The target is thioredoxin from Actinomycetes.

Target sequence: MATMELTGENFKEAVSGSGTTVVDFWAAWCGPCRKFGPVFEKFADRHPGVLFGKVDIEAQPALAQAFQITSIPAVVAIRDKVVVYAKPGPLSEQALADLLARAESDAQA

Starting nanobody, numbered sequentially along the chain: DVQLQESGGGLVQAGGSLRLSCAASGSILRFDEQGWWRQAPGKEREFVARIILDILTQLADSVKGRFTISIDSAENTLALQMNRLKPEDTAVYYCFAATGSMYWGQGTQVTVSS

Here is the predicted structure of the unmutated complex.
């Protein structure tokens, strides 16, 4: 419900509309990812107007390569088909909130 | 085998505009990722702009609001529209594309005079 599994089969449709999408690139073997995942899920529950997606880089290596993901967890934010944030490292709840605020502001365009 | 060829470089005054194009052998829509990097004298190559999965765009912070990247379906080219050019935009601009492997063009010189 709160987060959506993104794959090579659904990614383009998922991000094709207008609006904001935030993506967590992760893998099961990644300790920091297991700590970040619950933070990401909880934040998604509180922001139902934003699409929160997760990409398992072991299952979806082509997506990881297309975004040049070299270190996980990594967060990518997309607004209206523009990548507005793409960095490795987990984000706190406050950092995710700041990210959304900047993604929805014309000041970042 | 992918061959990329840039065009549209040249000399332009500060505040001016220039449009770069990149032609590819075969359909430009087959690439997972394509875009532009640039290299100024004495500096490392730096990211400028890209299109991901033919639908998402990303621009470097230094060019946001001034540059636009697009696919021109009618011409089968990747384009970089560069507006409000500054002297610091002076560089060799390289087209790149990826489908399994990464491919690069030969580069085109953009010179912005003050």
């Amino acid at each position: 419900m709160a987060t959506m599994e993104l794959t090579g089969e659904n990614f383009k449709e998922a991000v094709s509309g207008s609006g904001t999408t935030v993506v967590d690139f992760w893998a099961a073997w990644c300790g920091p990812c297991r700590k970040f995942g619950p933070v990401f899920e909880k934040f998604a529950d509180r922001h139902p107007g934003v699409l929160f997606g997760k990409v398992d880089i072991e299952a979806q290596p082509a997506l990881a390569q297309a975004f040049q993901i070299t270190s996980i967890p990594a967060v990518v934010a997309i607004r209206d088909k523009v990548v507005v944030y793409a960095k490795p490292g987990p984000l706190s709840e406050q950092a995710l909130a700041d990210l959304l605020a900047r993604a929805e502001s014309d000041a970042q365009a | 085998d992918v061959q990329l060829q840039e065009s549209g470089g040249g000399l332009v005054q500060a505040g001016g505009s220039l449009r770069l194009s990149c032609a590819a052998s075969g359909s430009i829509l087959r690439f997972d990722e394509q875009g532009w990097w640039r290299q100024a004298p004495g500096k490392e190559r730096e990211f400028v702009a890209r299109i991901i999965l033919d639908i998402l765009t990303q621009l470097a912070d230094s060019v946001k609001g001034r540059f636009t990247i697009s696919i021109d379906s009618a011409e089968n080219t990747l384009a970089l529209q560069m507006n409000r050019l500054k002297p610091e935009d002076t560089a060799v601009y390289y087209c790149f594309a990826a489908t399994g492997s990464m491919y690069w063009g030969q580069g085109t010189q953009v010179t912005v005079s003050s």

All structures here are computed rather than measured, so every effect on binding is a prediction.

## Step 1: Ile52, Ile55, Leu56

The way I see it, swapping the binder's Ile52→Trp, Ile55→Glu and Leu56→Gln is a large predicted loss. The variant has no reliable placement. In the starting design, these CDR2 residues touch the target's Ala66 and Phe67 (Ile52), Lys12 (Ile55), and a largely hydrophobic patch of Phe11, Val15, Phe67, Ile78, Lys81 and Val83 (Leu56). Polar glutamine probably suits that patch poorly, but no swap is isolated.

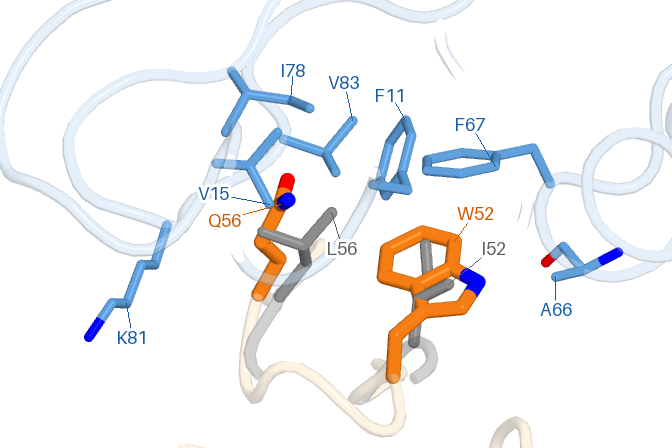
Leu56→Gln and Ile52→Trp overlaid on the earlier pose near target Phe11, Val15 and Phe67, with old side chains gray, new ones orange and target residues blue. Here and below, any dashes link polar atoms that lie close in one sampled model; the description keeps to bonds found in a majority of the models.

## Step 2: Leu53, Leu56, Thr57

Between the starting design and the Leu53→Phe, Leu56→Lys, Thr57→Tyr variant, the predicted better binder is the start, by far. The variant's position is unresolved. Leu53 normally rests against target Phe11 and Ala66, while Thr57 makes backbone-to-backbone hydrogen bonds with Lys81 and Val83. Burying lysine's charge at 56 is one plausible cost.

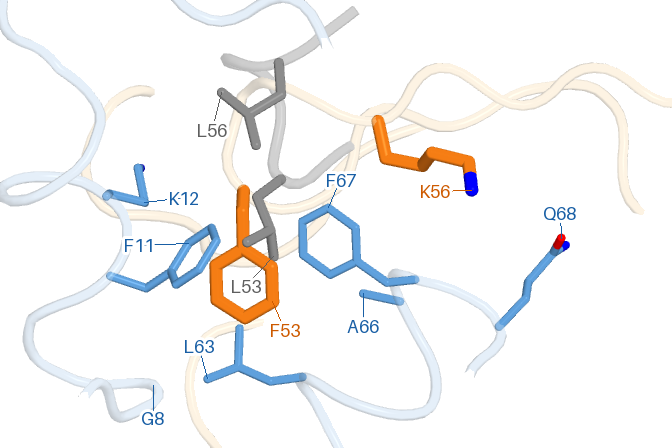
Leu53→Phe and Leu56→Lys near target Phe11, Ala66 and Phe67.

## Step 3: Ile52, Thr57

With Ile52→Val and Thr57→Tyr in place, predicted binding is weaker than at the start. Val52 still meets target Ala66 and Phe67. Tyr57 keeps the backbone bond to Lys81 but loses the one to Val83, suggesting that either swap may disturb the pairing with that strand.

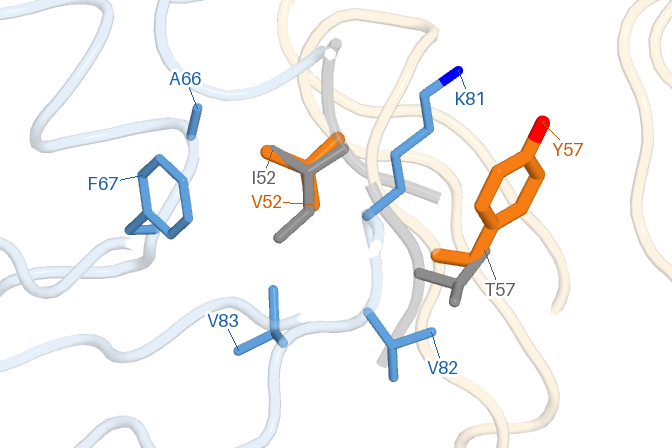
Thr57→Tyr and Ile52→Val near target Ala66, Phe67, Lys81 and Val83.

## Step 4: Leu53, Ile55

I read Leu53→Ala with Ile55→Val as a large predicted loss, and no dependable pose emerges. Both side chains shrink, which may leave too little surface against target Phe11, Ala66 and Lys12.

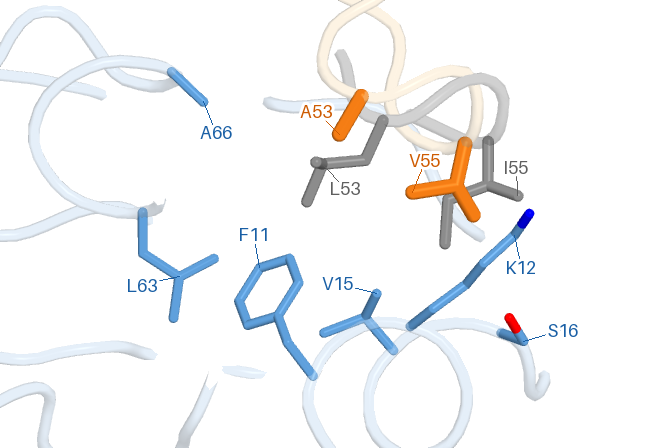
Ile55→Val and Leu53→Ala near target Phe11, Lys12 and Ala66.

## Step 5: Asp32

Of the starting design and the Asp32→Leu variant, the variant is predicted to bind better. In CDR1, aspartate has no lasting contact, whereas leucine lies against the target helix at Ala62, Gln65 and Ala66. Alanine methyl groups plausibly favor a nonpolar neighbor. Binder Arg50 also gains contact with target Gln68. This becomes the best design so far.

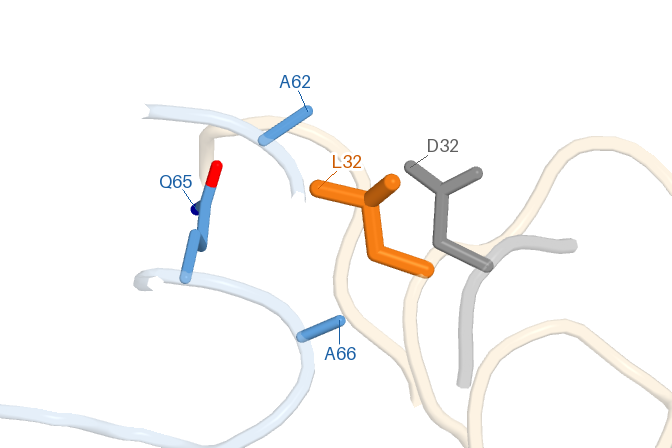
Asp32→Leu beside target Ala62, Gln65 and Ala66.

## Step 6: Leu56, Gly100

With Leu56→Gln and Gly100→Lys, predicted binding is far weaker than for the best design so far, and the variant cannot be placed reliably. Beforehand, Leu56 covers the hydrophobic patch and CDR3's Gly100 makes a backbone hydrogen bond to target Gln65. A polar residue at 56 again accompanies a large drop, though never alone.

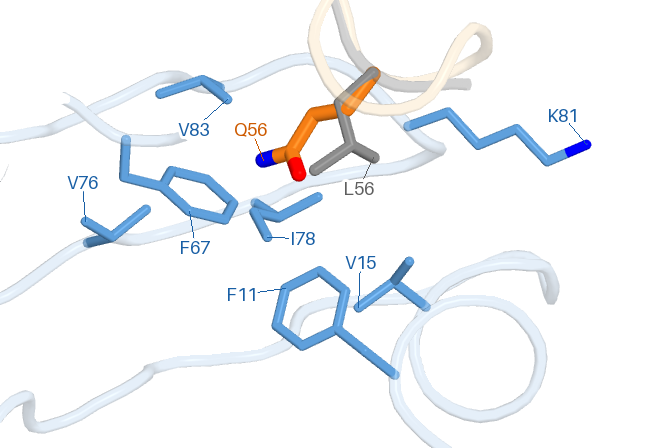
Leu56→Gln overlaid on the earlier pose near target Phe11, Val15, Ile78 and Val83.

## Step 7: Arg50

To my eye, Arg50→Leu is a predicted loss. This CDR2 arginine reaches Gln68 in a target loop, while leucine makes no sustained contact. Length and polarity both probably help here.

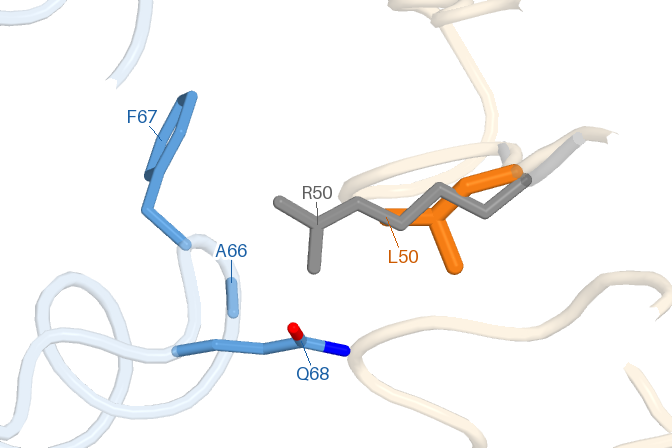
Arg50→Leu near target Phe67 and Gln68.

## Step 8: Leu32

Set against the Leu32→Tyr variant, the best design so far is the stronger predicted binder. Tyrosine meets the same target Ala62, Gln65 and Ala66, but binder Arg50 loses Gln68. The larger ring may shift how the binder sits.

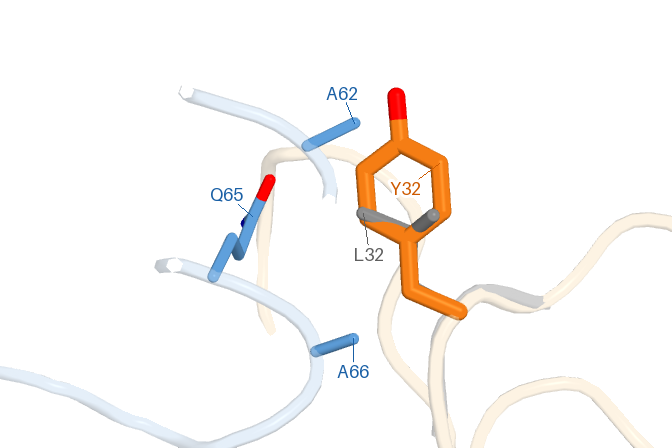
Leu32→Tyr beside target Ala62, Gln65 and Ala66.

## Step 9: Glu33, Leu56

With Glu33→Ser and Leu56→Ile, predicted binding is stronger, and both swaps carry forward. Position 33 trades its hydrogen bond and packing with target Gln68 for contact with Ala66. Ile56 keeps Phe11, Val15 and Ile78 but gives up Phe67, Lys81 and Val83. Binder Ala98 newly meets Gln65. A smaller residue 33 may let the helix settle closer, though neither swap is isolated.

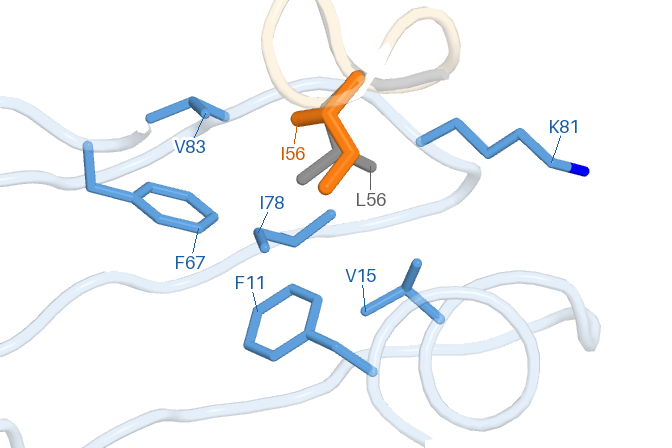
Leu56→Ile near target Phe11, Val15, Phe67 and Ile78.

## Step 10: Thr99

As I see it, Thr99→Ser is a non-event for predicted binding, and threonine stays. Either CDR3 residue only grazes target Gln65, so the methyl group seems to matter little in this design.

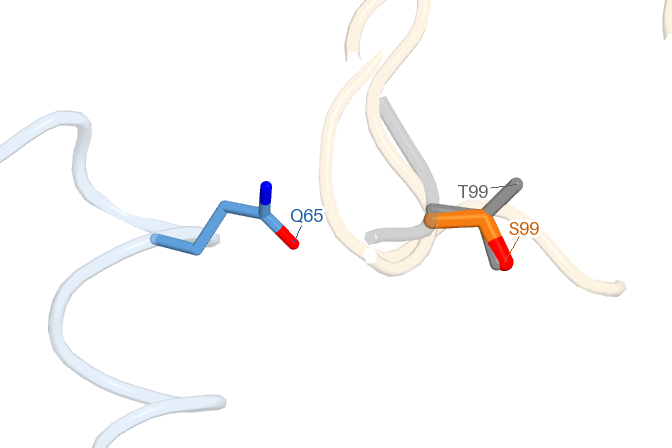
Thr99→Ser near target Gln65.

## Step 11: Ile55, Met102

Between the best design so far and the Ile55→Glu, Met102→Gln variant, the prediction favors the variant, which takes over. Glu55 retains contact with target Lys12 and adds a salt bridge to Lys81. CDR3's Gln102 brushes Gln65 and Gln68, where methionine brushed only Gln68. Binder Leu53 gains a backbone hydrogen bond to Lys12, and Phe96 meets Gln68. An acid between lysines is a plausible contributor, suggesting that step 1 suffered from its other swaps.

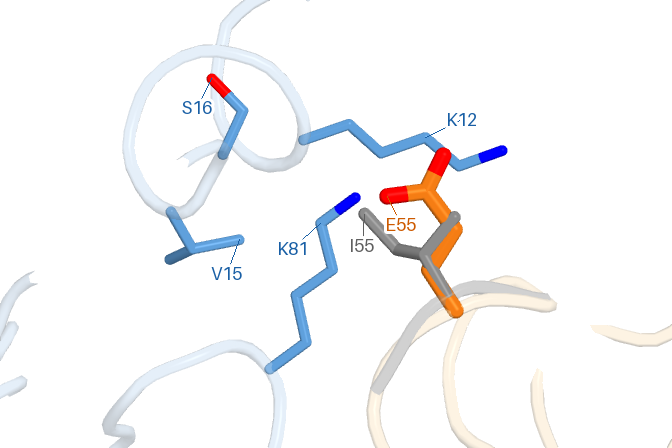
Ile55→Glu near target Lys12 and Lys81.

## Step 12: Ser33, Phe96

With Ser33→Gly and Phe96→Ile, predicted binding is weaker. Ser33 by now hydrogen-bonds to the backbone of target Ala66, which glycine hardly reaches. Ile96 likewise only skims Gln68. Binder Leu32 loses Gln65 and Ala66, and Leu53 loses its backbone bond to Lys12. New contacts, including an Arg50 hydrogen bond to Gln68, apparently do not compensate.

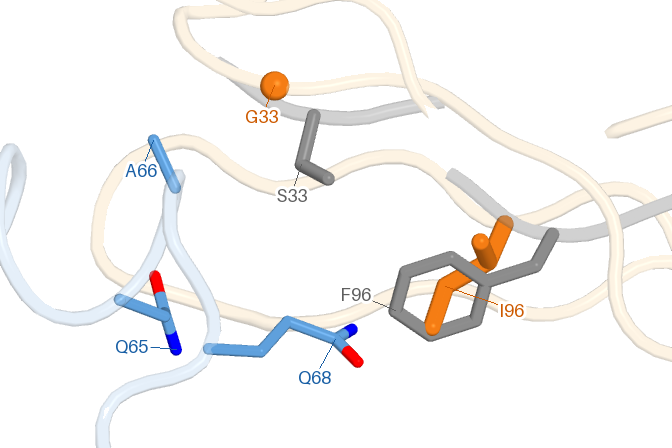
Ser33→Gly and Phe96→Ile near target Ala66 and Gln68.

## Step 13: Asp54, Gly100, Gln102

I count Asp54→Gly, Gly100→Ser and Gln102→Asn together as a predicted gain, and all carry forward. Position 54, salt-bridged to target Lys12 at the start, has only a marginal contact left to lose. Ser100 gives up glycine's backbone hydrogen bond to Gln65, but Asn102 and the Thr99 backbone now bond to that residue. This rearrangement may explain the gain.

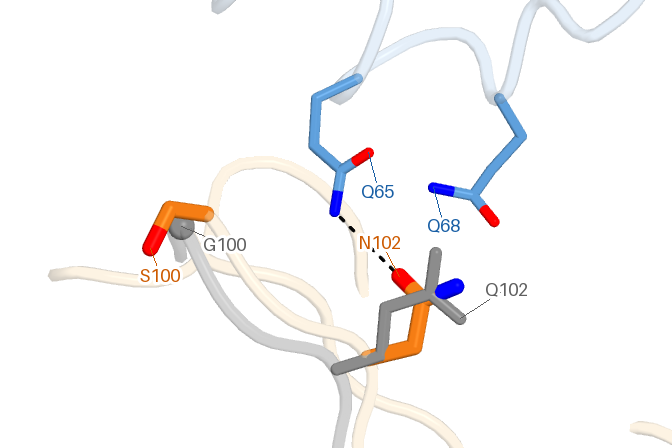
Gln102→Asn and Gly100→Ser near target Gln65 and Gln68.

## Step 14: Thr99, Asn102

Against the Thr99→Ser, Asn102→Gln variant, the best design so far is much the stronger predicted binder. Both positions lose their hydrogen bonds to target Gln65, and binder Ala98 loses its contact, although Arg50 bonds to Gln68. Step 10 makes the longer amide at 102 the likelier cause, but Thr99 had no bond to lose then.

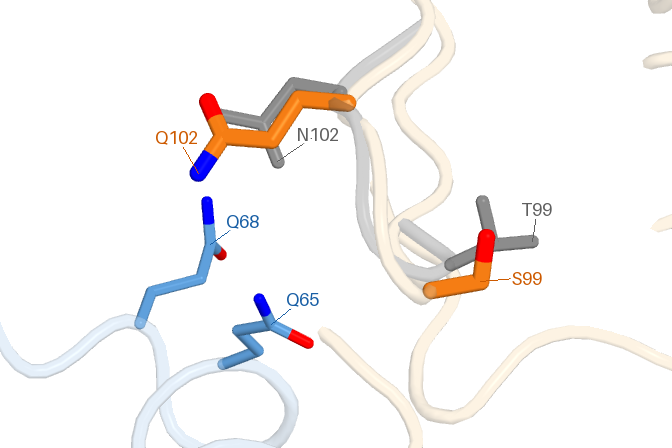
Asn102→Gln and Thr99→Ser near target Gln65 and Gln68.

## Step 15: Ser100, Ser101, Asn102

With Ser100→Arg, Ser101→Arg and Asn102→Glu, predicted binding is far weaker. The arginines, like the serines, scarcely reach target Gln65. Glu102 and Thr99 no longer hydrogen-bond to it, while binder Arg50 bonds to Gln68. Long, charged side chains may unsettle this loop.

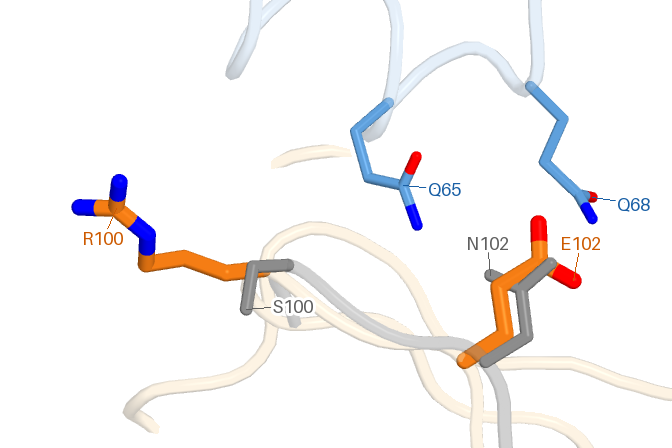
Asn102→Glu and Ser100→Arg near target Gln65 and Gln68.

## Step 16: Leu32, Ser33, Ala98

My reading of Leu32→Trp, Ser33→Arg and Ala98→His is a large predicted loss. Trp32 keeps leucine's partners, Arg33 bonds to the backbone of target Gln65 as well as Ala66, His98 bonds to Gln65, and Arg50 to Gln68. However, binder Thr99 and Asn102 lose their Gln65 bonds, and Phe96 loses Gln68. The added bulk probably displaces CDR3.

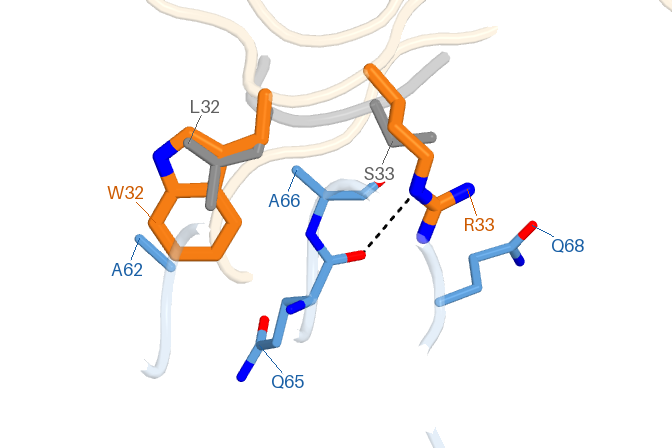
Leu32→Trp and Ser33→Arg near target Ala62, Gln65, Ala66 and Gln68.

## Step 17: Phe96, Ser100

Of the best design so far and the Phe96→Ala, Ser100→Asn variant, the former is predicted to bind better. Ala96 loses the ring's contact with target Gln68, and Asn100 stays as peripheral to Gln65 as serine. Binder Asn102 gains a hydrogen bond to Gln68. Together with step 12, this hints that the ring matters.

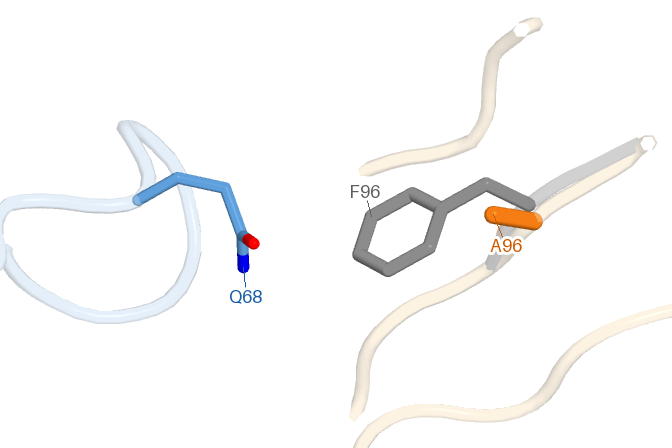
Phe96→Ala near target Gln68.

## What the target wants

The overall best design comes from step 13. It carries Asp32→Leu, Glu33→Ser, Asp54→Gly, Ile55→Glu, Leu56→Ile, Gly100→Ser and Met102→Asn, and is predicted to bind far better than the start, with a confidently modeled interface.

Final sequence: DVQLQESGGGLVQAGGSLRLSCAASGSILRFLSQGWWRQAPGKEREFVARIILGEITQLADSVKGRFTISIDSAENTLALQMNRLKPEDTAVYYCFAATSSNYWGQGTQVTVSS

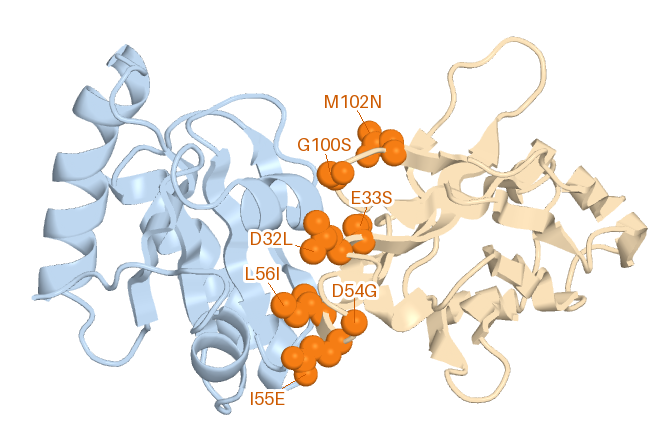
The final complex, with the target pale blue, the binder pale orange and side chains that differ from the start as orange spheres.

In CDR2, the predictions favor aliphatic side chains: binder Ile52, Leu53 and Ile56 cover target Phe11, Val15, Ala66, Phe67 and Ile78. Next to them, they favor acidic Glu55 by the target's lysines, Thr57 pairing with the backbone of Lys81 and Val83, and Gln58 against Val83. Long, polar Arg50 ends up bonded to the Phe67 backbone.

Along the target's Ala62–Ala66 helix, they favor a medium hydrophobe at binder 32, a small hydrogen-bonding residue at 33 and a compact CDR3. There, Ala98, the Thr99 backbone and the short amide of Asn102 hold target Gln65, while aromatic Phe96 covers Gln68.

They disfavor leucine at 50 and tyrosine at 32. On the evidence of combined swaps only, they also disfavor polar residues at 56, smaller ones at 53 or 96, and bulky or charged additions that cost CDR3 its hydrogen bonds to Gln65.